# Shaping a minibinder against a VapC toxin

A lone proline sits toward one end of a site that runs across hydrophobic helix faces, strands and acidic loops. The site belongs to the target, a VapC family toxin from a type II toxin-antitoxin system of Actinomyces massiliensis.

Target sequence: MFYVDTSVLALPLLNQEGGDAVERFLIEEISESELVSSVLLEVELIRVAKRSITPSDTAQSARTLLDEIHLIDIDHEVVENACGLTDSLKSLDAIHLGTALMLHCERDPVVMLTHDDQLAVTARRLGVEVVDPAA

The starting design is a helical minibinder of 93 residues: QDEFERARREYRRLKKYLAKYYRARRKYNRRRRRSGSSSKERRRARRRFRRLMARYPRLKKRYKRLRRRIFKFFFKRLKERRKAQRLLLKKKQ

A model of the two together, with the target as the first chain:
């Protein structure tokens, strides 16, 4: 199971460096696994798209991409997990990691897909495998 | 094009099953981590999760083919939109 954050998906969406590597990963590497995230991903991607040169078209592309991702609600369990993190993560990254930890289990582990170094360090410290598709 | 729309309809049906799978997975993880859960509750949650896991490999093969095609189509469309946007910006100059 792959948990994807905004730092990964923003790269191909905004045509940034590493976007082609993310595209290849999504087509070739995740086809056997589920792709999940938080509903926070929708908020973050739409806000990123609205700051682009072509806000309406980029937001439409973001919504189309989000249709292919299972988004998990931010409920009290997610909030509890996020609040239990003792690291200096930004609140939004704590919600992503808190959501991934809710799903993580040894029999079918979560692999976190992130381009954010601080999130990657914290996730690994907690025993969650991390892949940066842009690397 | 009609084939991609059929693939998307099939994928939407699979997402309904995935929602059940994720709910059962969350329940199992919650029962396992929390000491307040009874052994009966943990066994029930584990059994439900294992049953959904056992059925998932067949759905996963079908899902794999559908999602790969959907992503190929999405990125092709994304690149086409960028090319059109660049042409429009050049016309404005």
């Amino acid at each position: 199971m792959f948990y994807v954050d905004t730092s990964v998906l923003a790269l191909p969406l905004l045509n940034q460096e590493g976007g082609d590597a993310v595209e290849r990963f999504l087509i070739e590497e995740i086809s056997e696994s589920e792709l999940v995230s938080s509903v926070l991903l929708e908020v973050e991607l739409i806000r990123v798209a609205k700051r682009s040169i072509t806000p309406s078209d980029t937001a439409q592309s973001a919504r189309t991409l989000l249709d292919e991702i299972h988004l998990i609600d931010i409920d009290h369990e997610v909030v509890e997990n996020a609040c239990g993190l003792t690291d200096s993560l930004k609140s939004l990254d704590a919600i992503h990691l808190g959501t991934a930890l809710m799903l993580h289990c040894e029999r079918d582990p979560v692999v976190m897909l992130t381009h954010d170094d601080q999130l990657a360090v914290t996730a690994r410290r907690l025993g969650v495998e991390v892949v940066d598709p842009a690397a | 094009q009609d084939e991609f729309e059929r693939a998307r309809r099939e994928y939407r049906r699979l997402k309904k099953y995935l929602a059940k799978y994720y709910r059962a997975r969350r329940k199992y993880n919650r029962r396992r981590r929390r000491s307040g859960s009874s052994s009966k509750e943990r066994r029930r949650a584990r059994r439900r999760f294992r049953r959904l896991m056992a059925r998932y490999p067949r759905l996963k093969k079908r899902y794999k083919r559908l999602r790969r095609r959907i992503f190929k189509f999405f990125f092709k469309r994304l690149k086409e939109r960028r090319k059109a946007q660049r042409l429009l910006l050049k016309k404005k100059q």

Every structure and binding effect described here is a computational prediction, not a measurement. Each trial makes mutations in the parent sequence, meaning the best binder so far.

## The rim of the interface

Is Tyr11→Lys + Ala19→Thr + Arg33→Val a neutral change for binding? Yes, it is predicted to be neutral, and the parent sequence stays. On helix 1, Lys11 replaces tyrosine's hydrogen bond to the backbone of target Glu68 with a salt bridge to its side chain, plausibly an even trade. Thr19, like alanine, only grazes target His70, while Val33 gives up a backbone hydrogen bond to target Leu101.

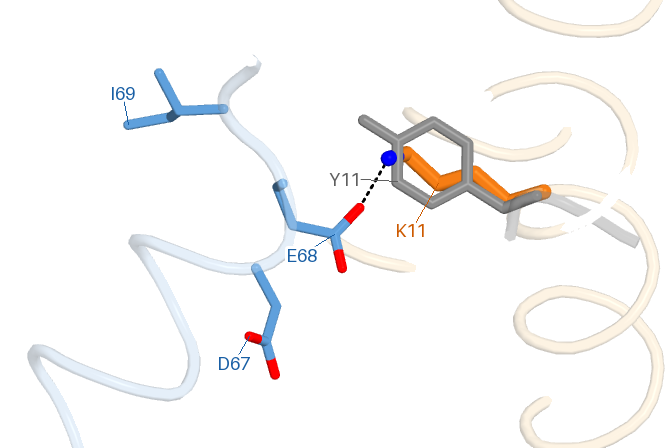
Tyr11→Lys, with the old side chain gray, the new one orange, and target Asp67, Glu68 and Ile69 blue. These views use one predicted model apiece and draw its polar contacts as dashes; only those that persist from model to model count as bonds in the text.

Can you tell me whether Arg68→Lys affects binding? In the prediction it doesn't appear to, so it is not kept. The helix 3 arginine hardly reaches target Ile27, whereas lysine rests against it and pairs with target Glu28. That salt bridge may gain little because water competes for both charges.

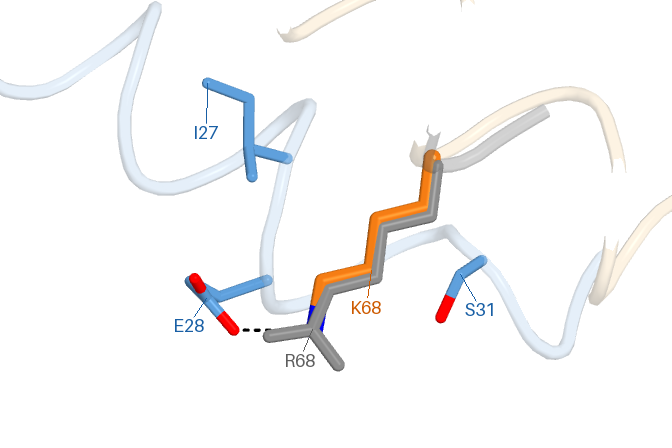
Arg68→Lys beside target Ile27, Glu28 and Ser31.

Should I expect Arg82→His to leave binding intact, or change it? Expect it to stay intact; the parent sequence stands. Late in helix 3, histidine keeps the contact with target Asn15 and moves a backbone hydrogen bond from target Pro12 to Leu13, apparently an equivalent arrangement.

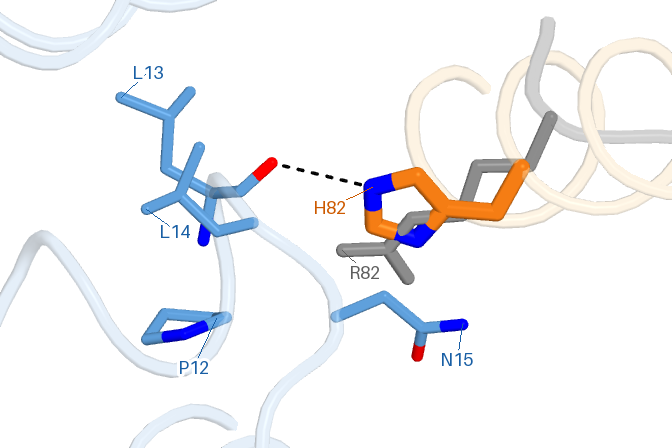
Arg82→His near target Pro12, Leu13 and Asn15.

## The hydrophobic patch and neighboring strands

Does the Phe75→Glu variant enhance binding? No, it sharply reduces predicted binding and is discarded. The helix 3 phenylalanine lies against target Pro12, Glu23, Leu26 and Ile27. With glutamate, the binder cannot be placed reliably, probably because a negative charge suits neither the greasy surface nor the acid beside it.

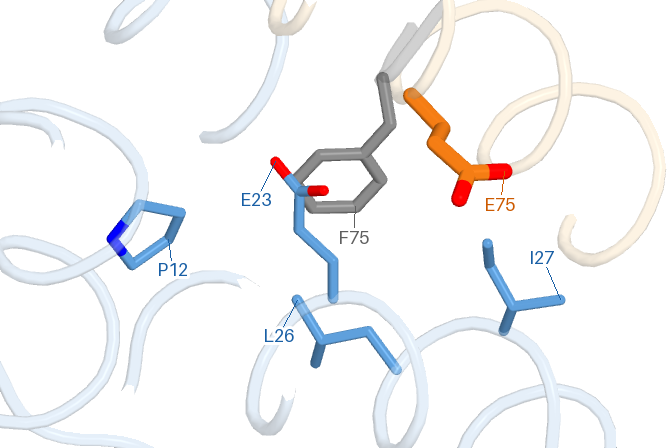
Phe75→Glu with target Pro12, Glu23, Leu26 and Ile27.

Where does Leu18→Ile + Tyr22→Met + Lys64→Arg land relative to the parent sequence? Above it in predicted binding, so all three mutations carry forward. On helix 1, leucine only brushes target Glu34, while Ile18 settles against target His70. Flexible Met22 keeps tyrosine's contacts with target Met1, Glu34, Val36 and His70. On helix 3, Arg64 stays against target Ser31 and Glu32 but loses the salt bridge to the latter. A closer fit over the strands may explain the gain, though no mutation is isolated.

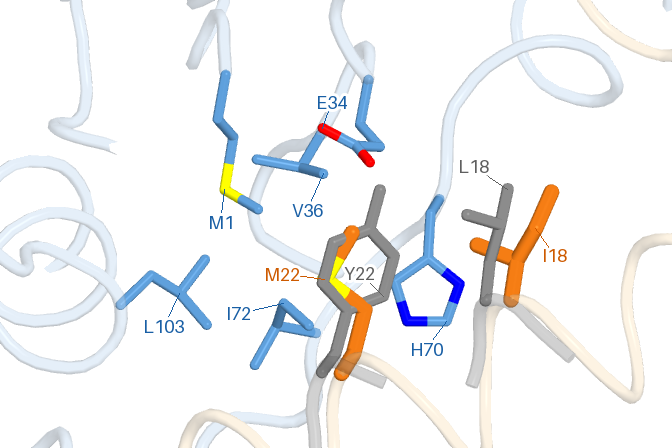
Tyr22→Met + Leu18→Ile with target Met1, Glu34, Val36 and His70.

Should Arg33→Tyr + Phe75→Ile + Leu78→Phe be avoided? Yes, predicted binding drops steeply, and the set is rejected. In the parent sequence, Arg33 bonds to the backbone of target Leu101 and His104, Phe75 covers the hydrophobic patch, and Leu78 skims target Pro12 and Ser61. The variant yields no trustworthy complex. Losing the Phe75 ring is a reasonable suspect, but the other mutations may contribute.

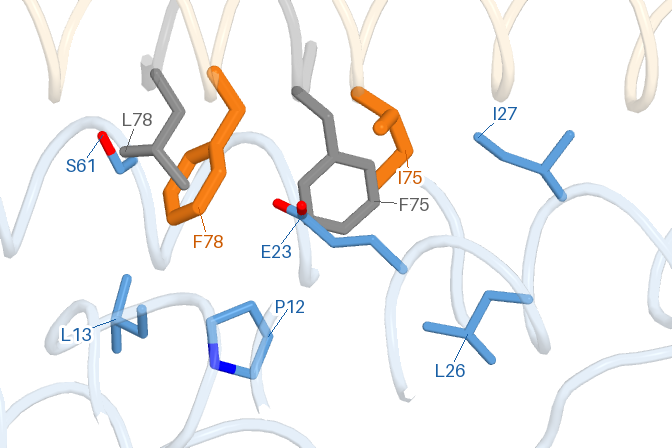
Phe75→Ile + Leu78→Phe with target Pro12, Leu26, Ile27 and Ser61.

## The loops and their surroundings

Is Arg64→Tyr + Arg68→Lys + Ile70→Val neutral as far as binding goes? Yes, neutral by prediction, and none is adopted. Tyr64 leaves target Ser31 but lies along Glu32 and Ser33, hydrogen bonding to the Glu32 backbone and to Glu34. Lys68 again pairs with target Glu28, and the smaller Val70 still touches target Glu68. These extra polar contacts bring no evident net gain.

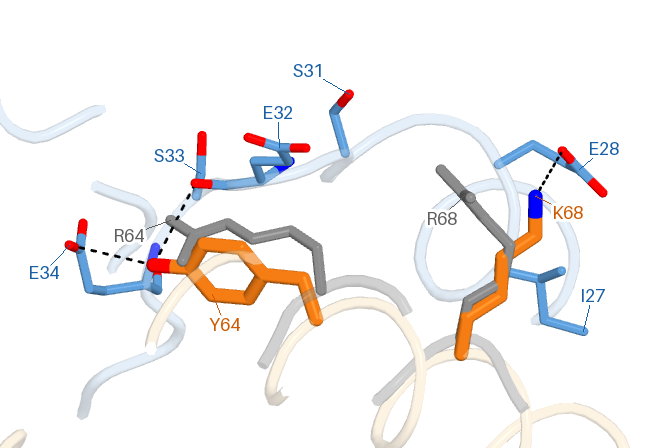
Arg64→Tyr + Arg68→Lys with target Ile27, Glu28, Glu32 and Glu34.

Does Arg32→Met affect how the binder binds? It seems to: modelled binding improves, and Met32 joins the parent sequence. The helix 1 arginine makes only glancing contact with target Cys105 and Glu106, and methionine has no lasting partner on the target. The contacts do not explain this gain.

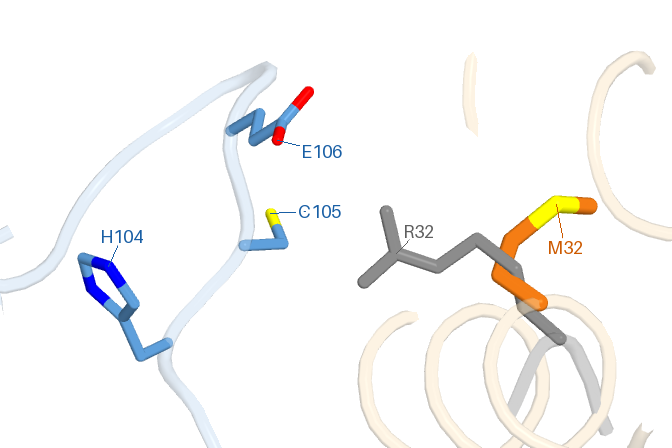
Arg32→Met near target His104, Cys105 and Glu106.

Should I expect Lys15→His + Tyr28→Val + Leu78→Tyr to preserve binding, or change it? Expect a change for the worse, so the parent sequence stays. His15 trades a bond to the backbone of target Asp67 for one to His70. Val28 loses tyrosine's hydrogen bond and packing with target Arg107. The larger Tyr78 engages target Leu13 and Ser61, while binder Arg82 loses its hold on target Pro12 and Asn15, possibly through crowding.

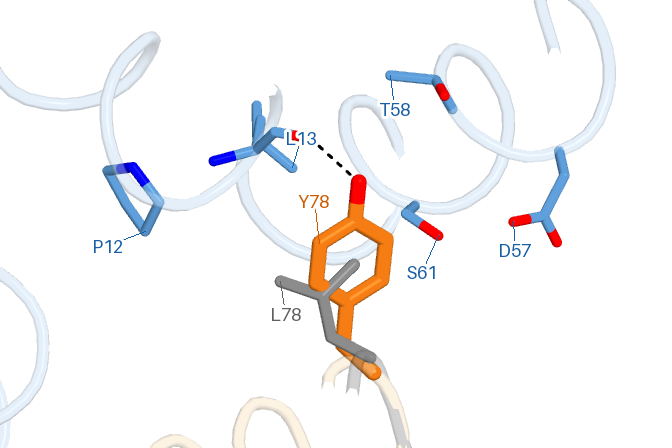
Leu78→Tyr among target Pro12, Leu13 and Ser61.

Does Ile18→Val + Asn29→Gly + Lys72→Arg enhance binding? No, it reduces computed binding and is set aside. Val18 and Arg72 keep their respective contacts with target His70 and Ile27. On helix 1, Asn29 hydrogen bonds to the backbone of target Met102, Leu103 and His104, and glycine loses all these bonds. That loss, along with glycine's tendency to loosen helices, is a plausible cause.

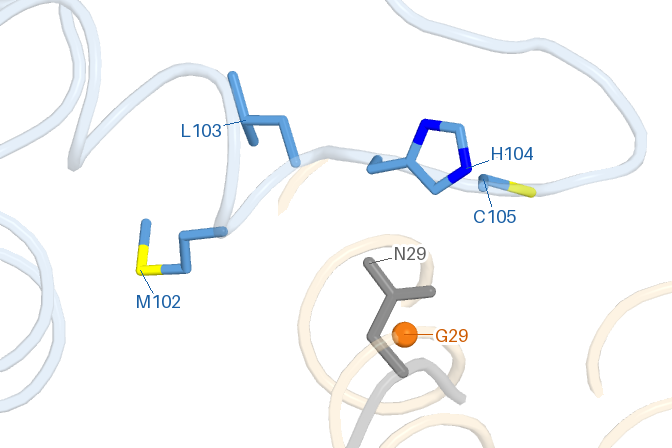
Asn29→Gly beside target Met102, Leu103 and His104.

## The helix face beside the proline

Where does Tyr28→Trp + Lys72→Glu + Phe75→Ile land relative to the parent sequence? Far below it in predicted binding, and it is dropped. Trp28 loses the contact with target Arg107. Glu72 still meets target Ile27 but brings negative charge toward an acidic helix. Ile75 touches target Glu23 and Ile27 without reaching Pro12 or Leu26, suggesting that it covers the patch less well than a ring.

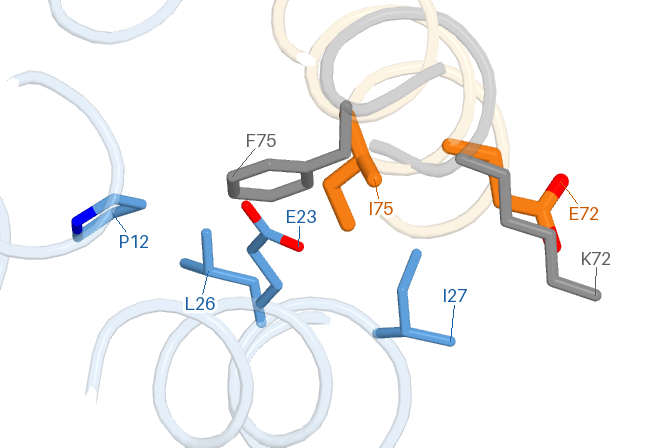
Phe75→Ile + Lys72→Glu with target Pro12, Glu23, Leu26 and Ile27.

Should Ile18→Phe + Phe75→Leu + Arg81→Asn be avoided? Yes, modelled binding drops, and the parent sequence remains. Phe18 spreads from target His70 onto Glu34 and Val36, while binder Met22 and Tyr56 lose contact with that glutamate. Leu75, like isoleucine, misses target Pro12 and Leu26, and the short Asn81 loses arginine's hydrogen bond to target Ser61. Any of these could contribute.

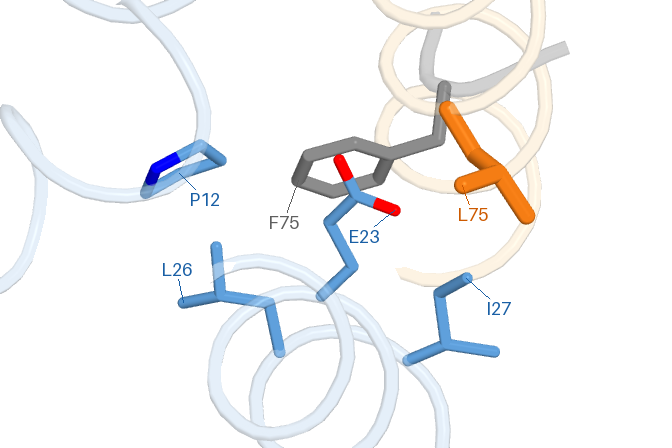
Phe75→Leu with target Pro12, Glu23, Leu26 and Ile27.

## The two ends of the site

Is Asn29→Lys a neutral change? No, it is predicted to be detrimental and is not kept. Lysine lies along target residues 102 to 105, retaining asparagine's backbone bonds to target Met102 and His104 and swapping Leu103 for Leu101. It finds no salt bridge, so in this setting the added contact may not repay the cost of confining a long, charged side chain.

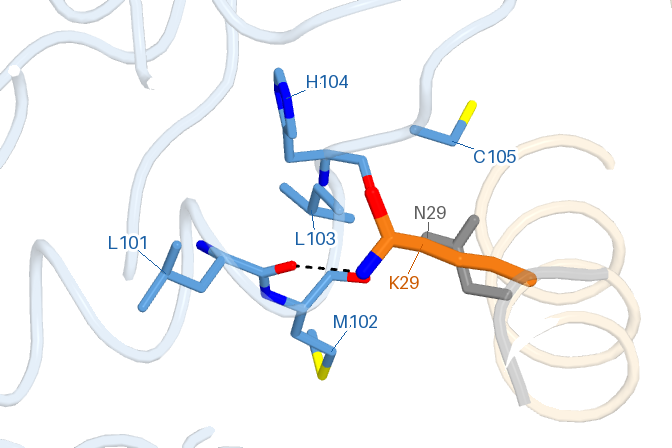
Asn29→Lys along target Leu101 through Cys105.

Can you tell me whether Arg8→Ile + Lys72→Phe + Leu78→Lys affects binding? It seems to: predicted binding weakens greatly, and the set is discarded. Ile8 forfeits a salt bridge to target Asp67, and Phe72 scarcely meets target Ile27, where lysine rests. Unlike leucine, Lys78 hydrogen bonds to target Asn15 and the Pro12 and Leu13 backbone, but binder Arg82 loses its own bond to that proline. The blame cannot be divided among them.

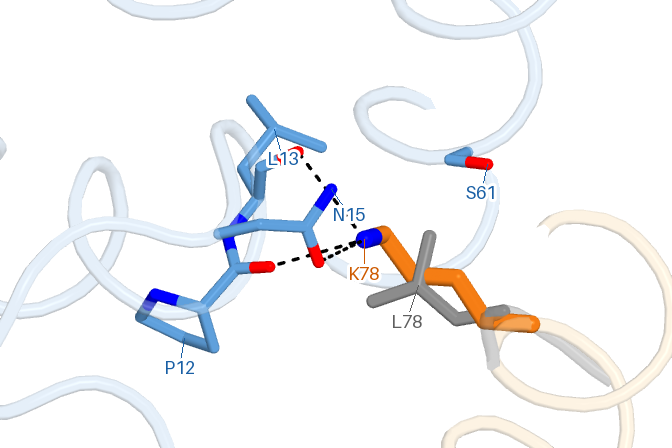
Leu78→Lys near target Pro12, Leu13, Asn15 and Ser61.

Should I expect Arg26→Val + Asn29→Lys + Arg68→Lys to leave binding intact, or change it? Expect a change for the better; all three enter the parent sequence. Val26 gives up salt bridges to target Asp75 and Glu77 and sits against hydrophobic Met102 and Leu103. Lys29 now bonds to the backbone of target Leu103 and Asp108 and pairs with the latter's charge, while Lys68 pairs with target Glu28. Neither lysine helps alone in earlier trials, so the smaller valine may let helix 1 settle where Lys29 finds an acidic partner.

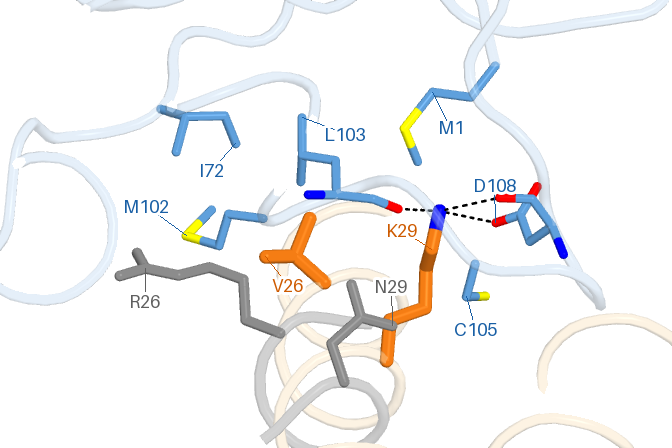
Asn29→Lys + Arg26→Val, with the old binder laid onto the new pose, near target Met102, Leu103 and Asp108.

Does Arg25→Tyr + Phe75→Tyr + Arg81→Leu enhance binding? No, it greatly reduces predicted binding and is rejected. Tyr25 replaces salt bridges to target Glu34 and Asp108 with packing and a hydrogen bond to Asp108. Leu81 exchanges a hydrogen bond to target Ser61 for contact with Asp57. Tyr75 keeps the ring's contacts with target Pro12, Glu23 and Leu26. The cost may come from the lost positive charges, a hydroxyl at the hydrophobic patch, or both.

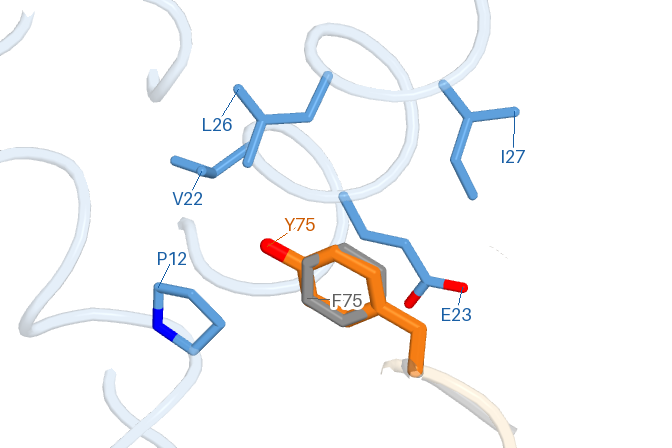
Phe75→Tyr with target Pro12, Val22, Glu23, Leu26 and Ile27.

## The whole interface

The best design carries Leu18→Ile + Tyr22→Met + Arg26→Val + Asn29→Lys + Arg32→Met + Lys64→Arg + Arg68→Lys. It is predicted to bind far better than the start, with a confidently modelled interface.

Final sequence: QDEFERARREYRRLKKYIAKYMRARVKYKRRMRRSGSSSKERRRARRRFRRLMARYPRLKKRYRRLRKRIFKFFFKRLKERRKAQRLLLKKKQ

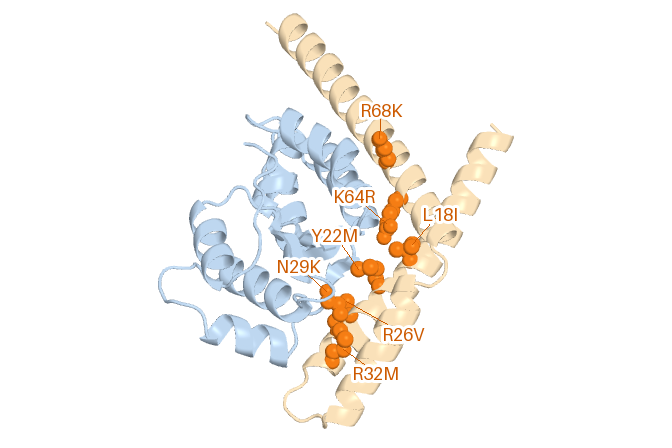
The final complex, with the target pale blue, the binder pale orange and side chains that differ from the start as orange spheres.

The predictions favor an aromatic core on binder helix 3. Phe71 lies against target Leu26, Ile30 and Leu65, Phe74 against target Thr64 and Leu65, and Phe75 against target Pro12 and Leu26. Of these, only Phe75 is varied, and every variant replacing it fares worse, although only glutamate is tried alone.

On binder helix 1, they favor hydrophobic Met22 over the target's strands and compact Val26 against target Met102 and Leu103. Around these contacts, positive side chains meet the target's acids: binder Arg25 and Lys29 reach target Asp108, with Lys29 favored only in the combination that includes Val26. Met32 is also preferred, for no visible reason, while binder positions 68 and 82 tolerate the single swaps tried.

The predictions argue against an acid at binder position 75 and, less certainly because the mutations come in groups, against glycine at 29, aromatic or charged residues at 78, and removing Arg25 or Arg81. Extra hydrogen bonds or salt bridges at the rim do not by themselves ensure better predicted binding.